Q: An arginine ends the target's chain, carrying a positive side chain beside the terminal carboxylate. What surrounds it?

A: A mostly helical surface of a cysteine-rich CPCC domain-containing protein from Streptomyces. The binder is a nanobody, numbered sequentially along its chain. All structures and effects on binding here come from computer modelling, not measurement.

Q: Take these as the starting sequences.

Target: MNKDPEYVCRICGFDFEDVATWECGFPQYVICICCGMESGLEDTDLEKVRNYRAEWVANGALWASPRHQPENWDVLAQMANISAGWR

Nanobody: QVQLVESGGGVVQPGRSLRLSCAASGSILSIEVAGWYRQAPGKQRELVASILLDSDKRNYADSVKGRFTISRDNSKNTMYLQMNSLKPEDTAVYYCYALAYDDDDDDESEDFFYWGQGTQVTVSS

Folding the sequences together gives this model.
């Protein structure tokens, strides 16, 4: 397990910047405003992460909170933030 | 690794149709999602249509529902986008994409989201 805090959503690559989604292997139960995943629910292992991501991408990579979607949002650039261990 | 090659773009008048093709090669059995996105000049990339390969479930952006149809021919490893009733707003470079996971630990690649080179579609009177 990575002991460093995780600030990037394991599913979609959304960067929470200074709000950790996981710390020391423990979920912080933060809801991603982009893909809608709550850390600790269906992001606990790679198989679950990949299943949720596949459904999210197939449904159009829509924001769970559309009002927070940036004007120049680029799904490709955001997914590039996903660490190698969660790809 | 997955390689994707798009074709079928062109210049057409509003109201006409085009059919795009996306030929896949490489680790094609590792593909879980395939589909199309598009990008117009000065605009954000837009996911247009997709297929979940396990379930054959298909989804479309609201802007193309009822006009575009995604399909596949597994014998040719090719995916298609039938674009009917084209509008000037559909003008963009269209890219096929694939979400694919190669779980071989000896693989030095960390890529999991693959994109083609793009094909231009221009709808102009």
């Amino acid at each position: 397990m990575n002991k460093d805090p995780e600030y990037v959503c394991r599913i979609c690559g959304f960067d929470f910047e200074d709000v950790a989604t996981w710390e020391c292997g423990f979920p912080q139960y933060v809801i991603c405003i982009c893909c809608g995943m709550e850390s600790g629910l269906e992001d606990t292992d790679l198989e679950k992460v990949r299943n949720y991501r596949a459904e999210w991408v197939a449904n159009g990579a829509l924001w769970a909170s559309p009002r927070h979607q940036p004007e120049n949002w680029d799904v490709l650039a955001q997914m590039a933030n996903i660490s190698a261990g969660w790809r | 690794q997955v390689q994707l090659v798009e074709s079928g773009g062109g210049v057409v008048q509003p109201g006409r149709s085009l059919r795009l093709s996306c030929a896949a090669s490489g680790s094609i059995l590792s593909i879980e999602v395939a589909g199309w996105y598009r990008q117009a000049p000065g605009k954000q990339r837009e996911l247009v249509a997709s297929i979940l390969l396990d379930s054959d479930k298909r989804n479309y952006a609201d802007s193309v529902k009822g006009r575009f149809t995604i399909s596949r021919d597994n014998s040719k490893n090719t995916m298609y986008l039938q674009m009917n009733s084209l509008k000037p707003e559909d003008t963009a470079v269209y890219y096929c994409y694939a979400l694919a996971y190669d779980d071989d630990d000896d693989d030095e690649s960390e890529d999991f989201f693959y994109w083609g080179q793009g094909t231009q579609v221009t709808v102009s009177s």

Where do they meet?

A: The binder's CDR1 and CDR2 cover target Ala54 and Ala58. Its CDR3 reaches target Arg50, Arg53, Val57, Met79 and the terminal Arg87.

Q: The first mutant changes binder aspartate 56 to glycine and serine 109 to proline. Neither original residue has a steady contact. What happens?

A: Predicted affinity is essentially unchanged. Gly56 stays unengaged and Pro109 only grazes target Arg87.

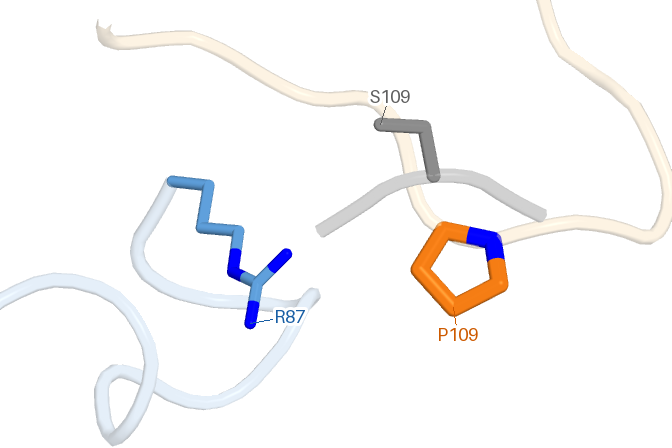
Serine 109 to proline near target Arg87, with the old side chain gray, the new one orange and target residues blue. These views use one predicted model apiece and draw its polar contacts as dashes; the text counts only contacts that most of the models share.

Q: Binder Val33 and Leu52 both rest on target Ala54 and Ala58. What about valine 33 to alanine with leucine 52 to glutamate?

A: That is expected to reduce affinity sharply, and no reliable pose emerges. Shrinking one side chain and charging the other probably leaves this nonpolar patch poorly covered.

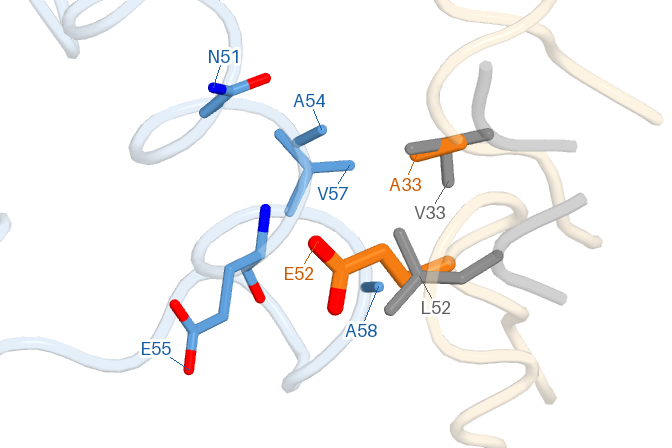
Valine 33 to alanine and leucine 52 to glutamate beside target Ala54 and Ala58.

Q: Next come serine 50 to aspartate, leucine 52 to serine, tyrosine 101 to serine and phenylalanine 113 to glutamate. Ser50 hydrogen-bonds to the target's Ala58 backbone, Tyr101 meets its three arginines, and Phe113 covers its Val57 and Met79.

A: Together they are predicted to destabilize the complex greatly, leaving the pose uncertain. Polar groups on nonpolar surface are a plausible cause, but no single mutation can be blamed.

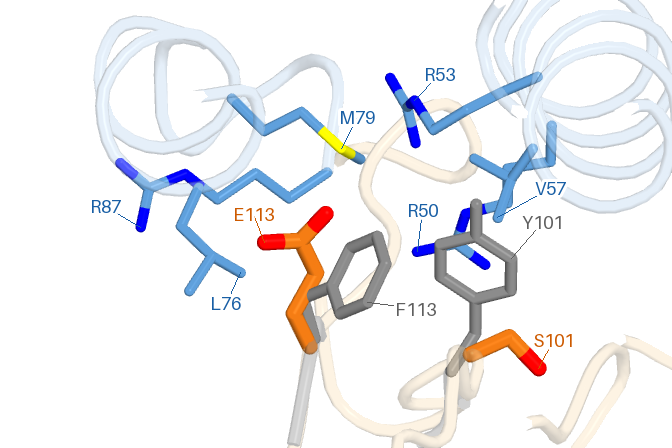
Phenylalanine 113 to glutamate and tyrosine 101 to serine, overlaid on the earlier pose near target Arg50, Arg53, Val57 and Met79.

Q: Binder Asp103 forms a salt bridge with target Arg50, and Phe112 lies against target Arg53, Met79, Ile82 and Arg87. How do aspartate 103 to glutamate and phenylalanine 112 to tyrosine fare?

A: The mutant is inferior by the score. The salt bridge disappears, while Tyr112 leaves Ile82 and hydrogen-bonds to the Met79 backbone. These contacts don't establish which mutation is costly.

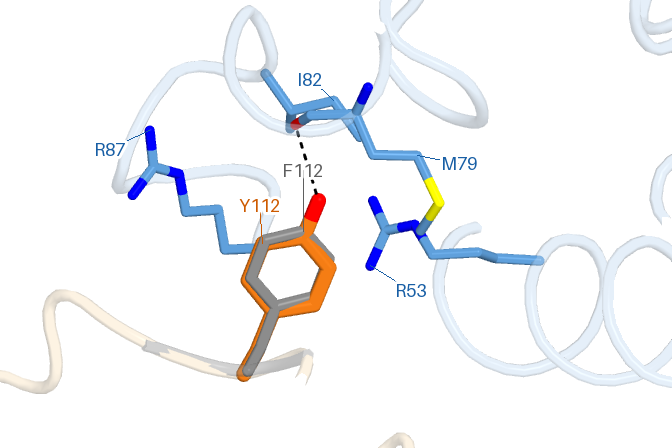
Phenylalanine 112 to tyrosine among target Arg53, Met79, Ile82 and Arg87.

Q: What if both rings beside the target's arginines go, through tyrosine 101 to glycine and phenylalanine 112 to isoleucine?

A: The score is about level. Gly101 only brushes Arg50, but Ile112 retains Arg53, Met79 and Arg87, and binder Asp102 now meets Arg87. Neither ring seems essential.

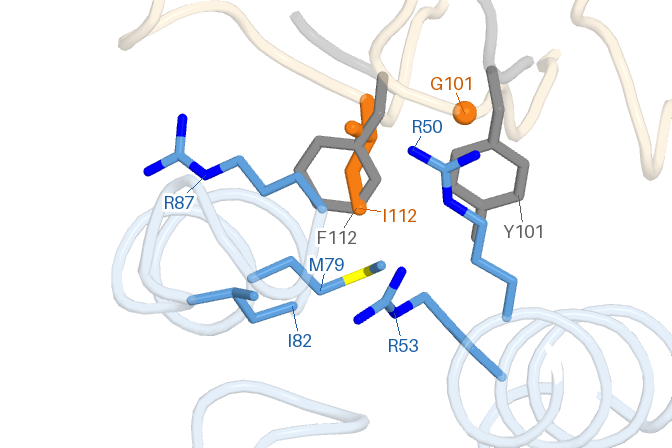
Tyrosine 101 to glycine and phenylalanine 112 to isoleucine near target Arg50, Arg53 and Arg87.

Q: Consider asparagine 59 to glutamine, aspartate 103 to arginine, phenylalanine 112 to proline and phenylalanine 113 to valine. Binder Asn59 hydrogen-bonds to the target's Ala58 backbone, and the others make the contacts already described.

A: Affinity is expected to fall, with no dependable pose. Charge repulsion from target Arg50 or a reshaped CDR3 could contribute.

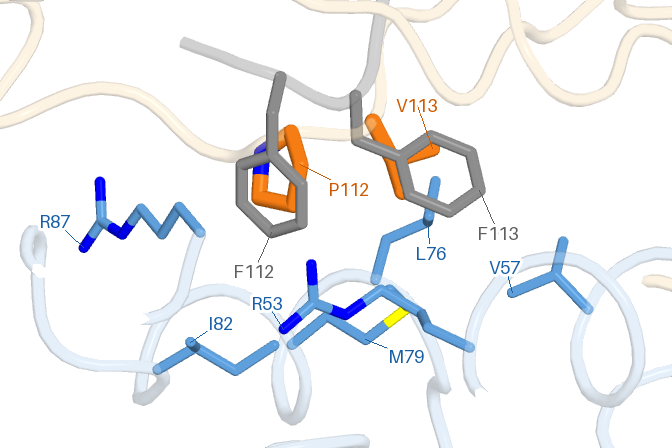
Phenylalanine 112 to proline and phenylalanine 113 to valine near target Arg53, Val57 and Met79.

Q: Binder Tyr97 touches target Val57. What about tyrosine 97 to phenylalanine, with aspartate 103 to glycine at the salt bridge?

A: Predicted stability holds steady. Phe97 still touches Val57 and Gly103 has no lasting contact, so the hydroxyl and the bridge both look dispensable.

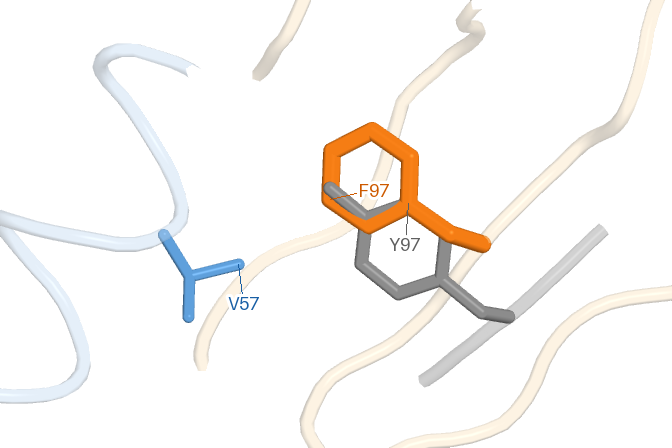
Tyrosine 97 to phenylalanine beside target Val57.

Q: Binder Leu99 sits on target Arg53 and Ala54. How does leucine 99 to phenylalanine do alongside serine 109 to proline, at that unengaged position?

A: The pair is predicted to stabilize the complex, and this becomes the best design so far. Phe99 extends to target Val57, which Tyr97 releases, and Pro109 settles on target Met79 and Ala80. The proline brought no gain earlier, so the larger ring is the likelier contributor.

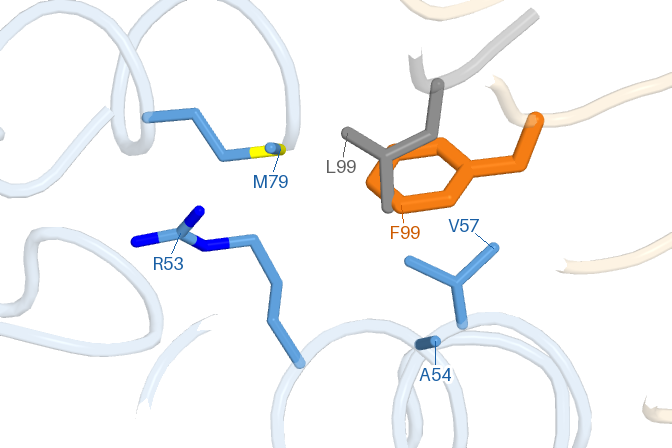
Leucine 99 to phenylalanine against target Arg53, Ala54, Val57 and Met79.

Q: In that design, binder Tyr101 contacts target Arg50 and Arg53, and Glu110 touches target Leu76. What follows from tyrosine 101 to isoleucine and glutamate 110 to lysine?

A: There is little change by the score. Ile101 keeps Arg50 but loses the hydrogen bond to Arg53, and Lys110 skims Arg87. Binder Phe99 and Phe112 take over Met79 from Pro109 and Phe113, perhaps evening things out.

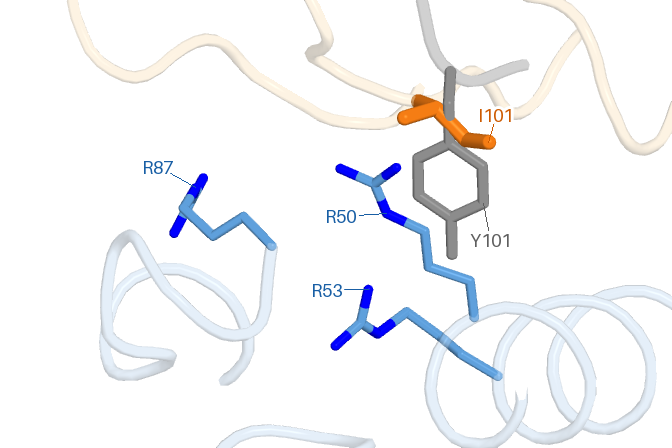
Tyrosine 101 to isoleucine near target Arg50, Arg53 and Arg87.

Q: Now take glutamate 32 to arginine, valine 33 to alanine, leucine 52 to tyrosine and tyrosine 101 to threonine. Glu32 grazes target Ala54, Val33 and Leu52 cover the alanine patch, and Tyr101 meets Arg50 and Arg53.

A: This mutant is far inferior by the score and has no trustworthy pose. It again disturbs Val33 and Leu52, suggesting that the patch suits medium aliphatic side chains.

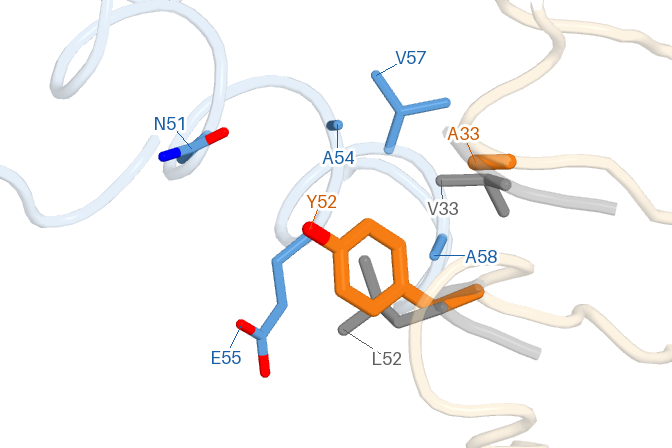
Valine 33 to alanine and leucine 52 to tyrosine beside target Ala54, Glu55 and Ala58.

Q: Binder Phe113 now spans target Val57, Leu76 and Met79. What about phenylalanine 113 to leucine, with tyrosine 101 to isoleucine beside Arg50?

A: A large drop in affinity is expected, and the pose is unresolved. Ile101 was tolerated before, so Leu113 is the main suspect, perhaps fitting poorly in this version of the loop.

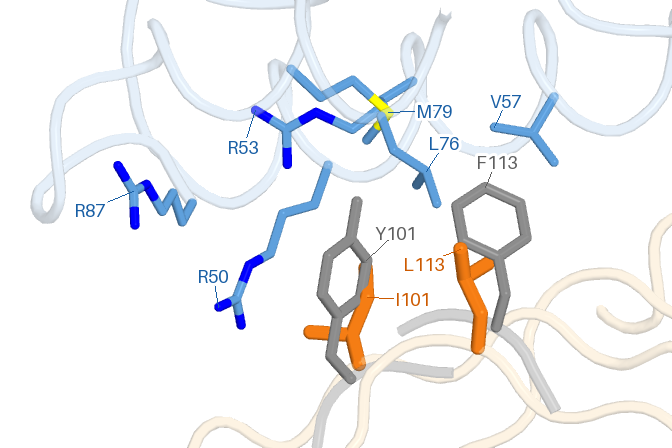
Phenylalanine 113 to leucine and tyrosine 101 to isoleucine, overlaid on the earlier pose near target Arg50, Val57, Leu76 and Met79.

Q: Binder Asn59 now only brushes target Ala58 and Asn59. How does asparagine 59 to aspartate fare with tyrosine 101 to alanine, again beside Arg50?

A: They are predicted to destabilize the complex severely, with no credible pose. Position 101 has accepted even glycine, which points to Asp59. Its charge may clash with backbone carbonyls at the end of the target's helix.

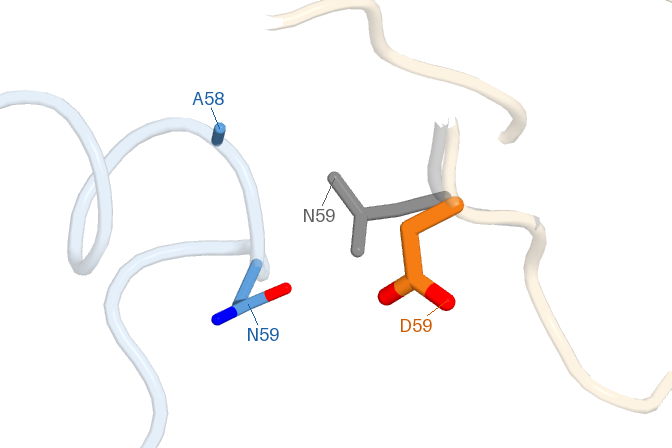
Asparagine 59 to aspartate, overlaid on the earlier pose beside target Ala58 and Asn59.

Q: Binder Phe112 now touches just target Arg87, while Phe113 spans Val57, Leu76 and Met79. What about phenylalanine 112 to tyrosine and phenylalanine 113 to tryptophan?

A: This is superior by the score and becomes the best design so far. Tyr112 keeps Arg87, and Trp113 keeps Val57 and Leu76. Binder Phe99 gains Met79 and Val33 gains Val57, so better shared nonpolar packing may be responsible.

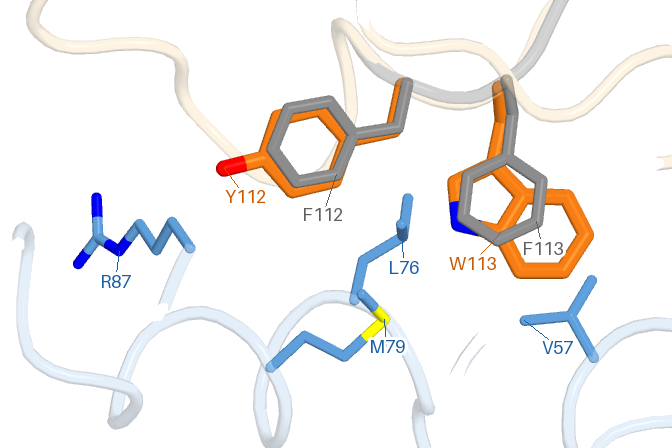
Phenylalanine 112 to tyrosine and phenylalanine 113 to tryptophan near target Val57, Leu76, Met79 and Arg87.

Q: Next are proline 109 to arginine, glutamate 110 to lysine, aspartate 111 to tyrosine and tryptophan 113 to isoleucine. Pro109 rests on target Met79 and Ala80, Glu110 grazes Leu76, Asp111 is unengaged, and Trp113 covers Val57 and Leu76.

A: The set is expected to enhance affinity, so all four carry forward into the best design so far. Tyr111 lies against target Arg53, Met79 and Arg87, hydrogen-bonding to Arg53 and the Arg87 backbone. Arg109 meets Arg87 and, despite the like charge, Arg50. Lys110 is free, Ile113 retains Leu76, and Tyr101 disengages. Tyr111 is an attractive explanation, though it is never tested alone.

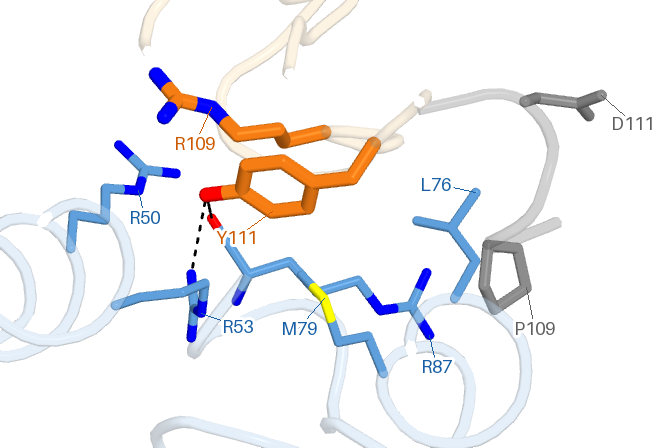
Proline 109 to arginine and aspartate 111 to tyrosine among target Arg50, Arg53, Met79 and Arg87.

Q: What about serine 30 to threonine, where there is no steady contact, with arginine 109 to proline beside those target arginines?

A: Predicted affinity is much the same, so neither is kept. Thr30 stays free, Pro109 rests on Arg87 with a backbone hydrogen bond, and binder Glu32 pairs with Arg50. Arg109 appears replaceable.

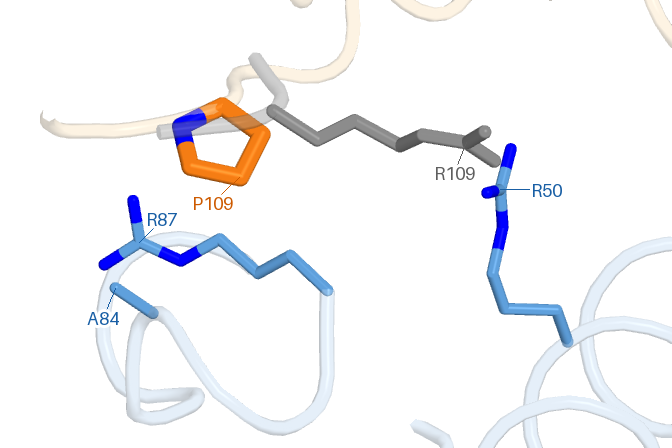
Arginine 109 to proline near target Arg50, Ala84 and Arg87.

Q: And the same arginine 109 to proline with tyrosine 101 to isoleucine, now that Tyr101 is unengaged?

A: The two designs are comparable by the score. Pro109 again holds Arg87, Ile101 skims Arg50 and Arg87, and binder Asp103 bridges to Arg50. The added salt bridge brings no net predicted gain.

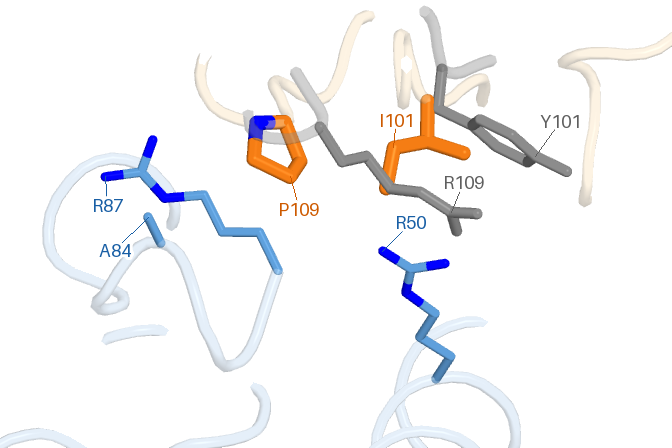
Arginine 109 to proline and tyrosine 101 to isoleucine near target Arg50 and Arg87.

Q: Which design is best overall?

A: The one carrying Phe99, Arg109, Lys110, Tyr111, Tyr112 and Ile113. It is far superior to the start by the score, and its interface is modelled with confidence.

Final sequence: QVQLVESGGGVVQPGRSLRLSCAASGSILSIEVAGWYRQAPGKQRELVASILLDSDKRNYADSVKGRFTISRDNSKNTMYLQMNSLKPEDTAVYYCYAFAYDDDDDDERKYYIYWGQGTQVTVSS

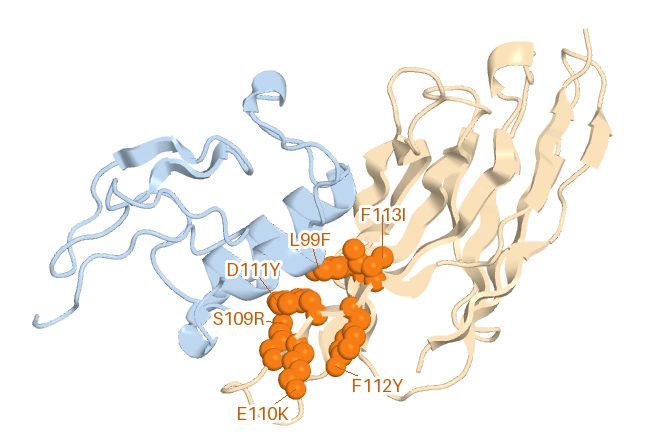
The final complex, with the target pale blue, the binder pale orange and side chains that differ from the start as orange spheres.

Q: What does this target want from a binder?

A: The predictions favor medium aliphatic side chains, binder Val33 and Leu52, over target Ala54 and Ala58. Alongside them, Ser50 hydrogen-bonds to the Ala58 backbone and Lys57 pairs with target Glu55. In CDR3 they favor an aromatic at 99 over Val57 and Met79, a tyrosine at 111 between Arg53 and Arg87, and a hydrophobic residue at 113 against Leu76, whose best shape seems to depend on the surrounding loop. Binder positions 101 and 109 are fairly permissive, and salt bridges to target Arg50 look optional. Judging from mutants with several changes, avoid altering Val33 and Leu52 together, and avoid acidic residues at binder positions 50, 52, 59 and 113.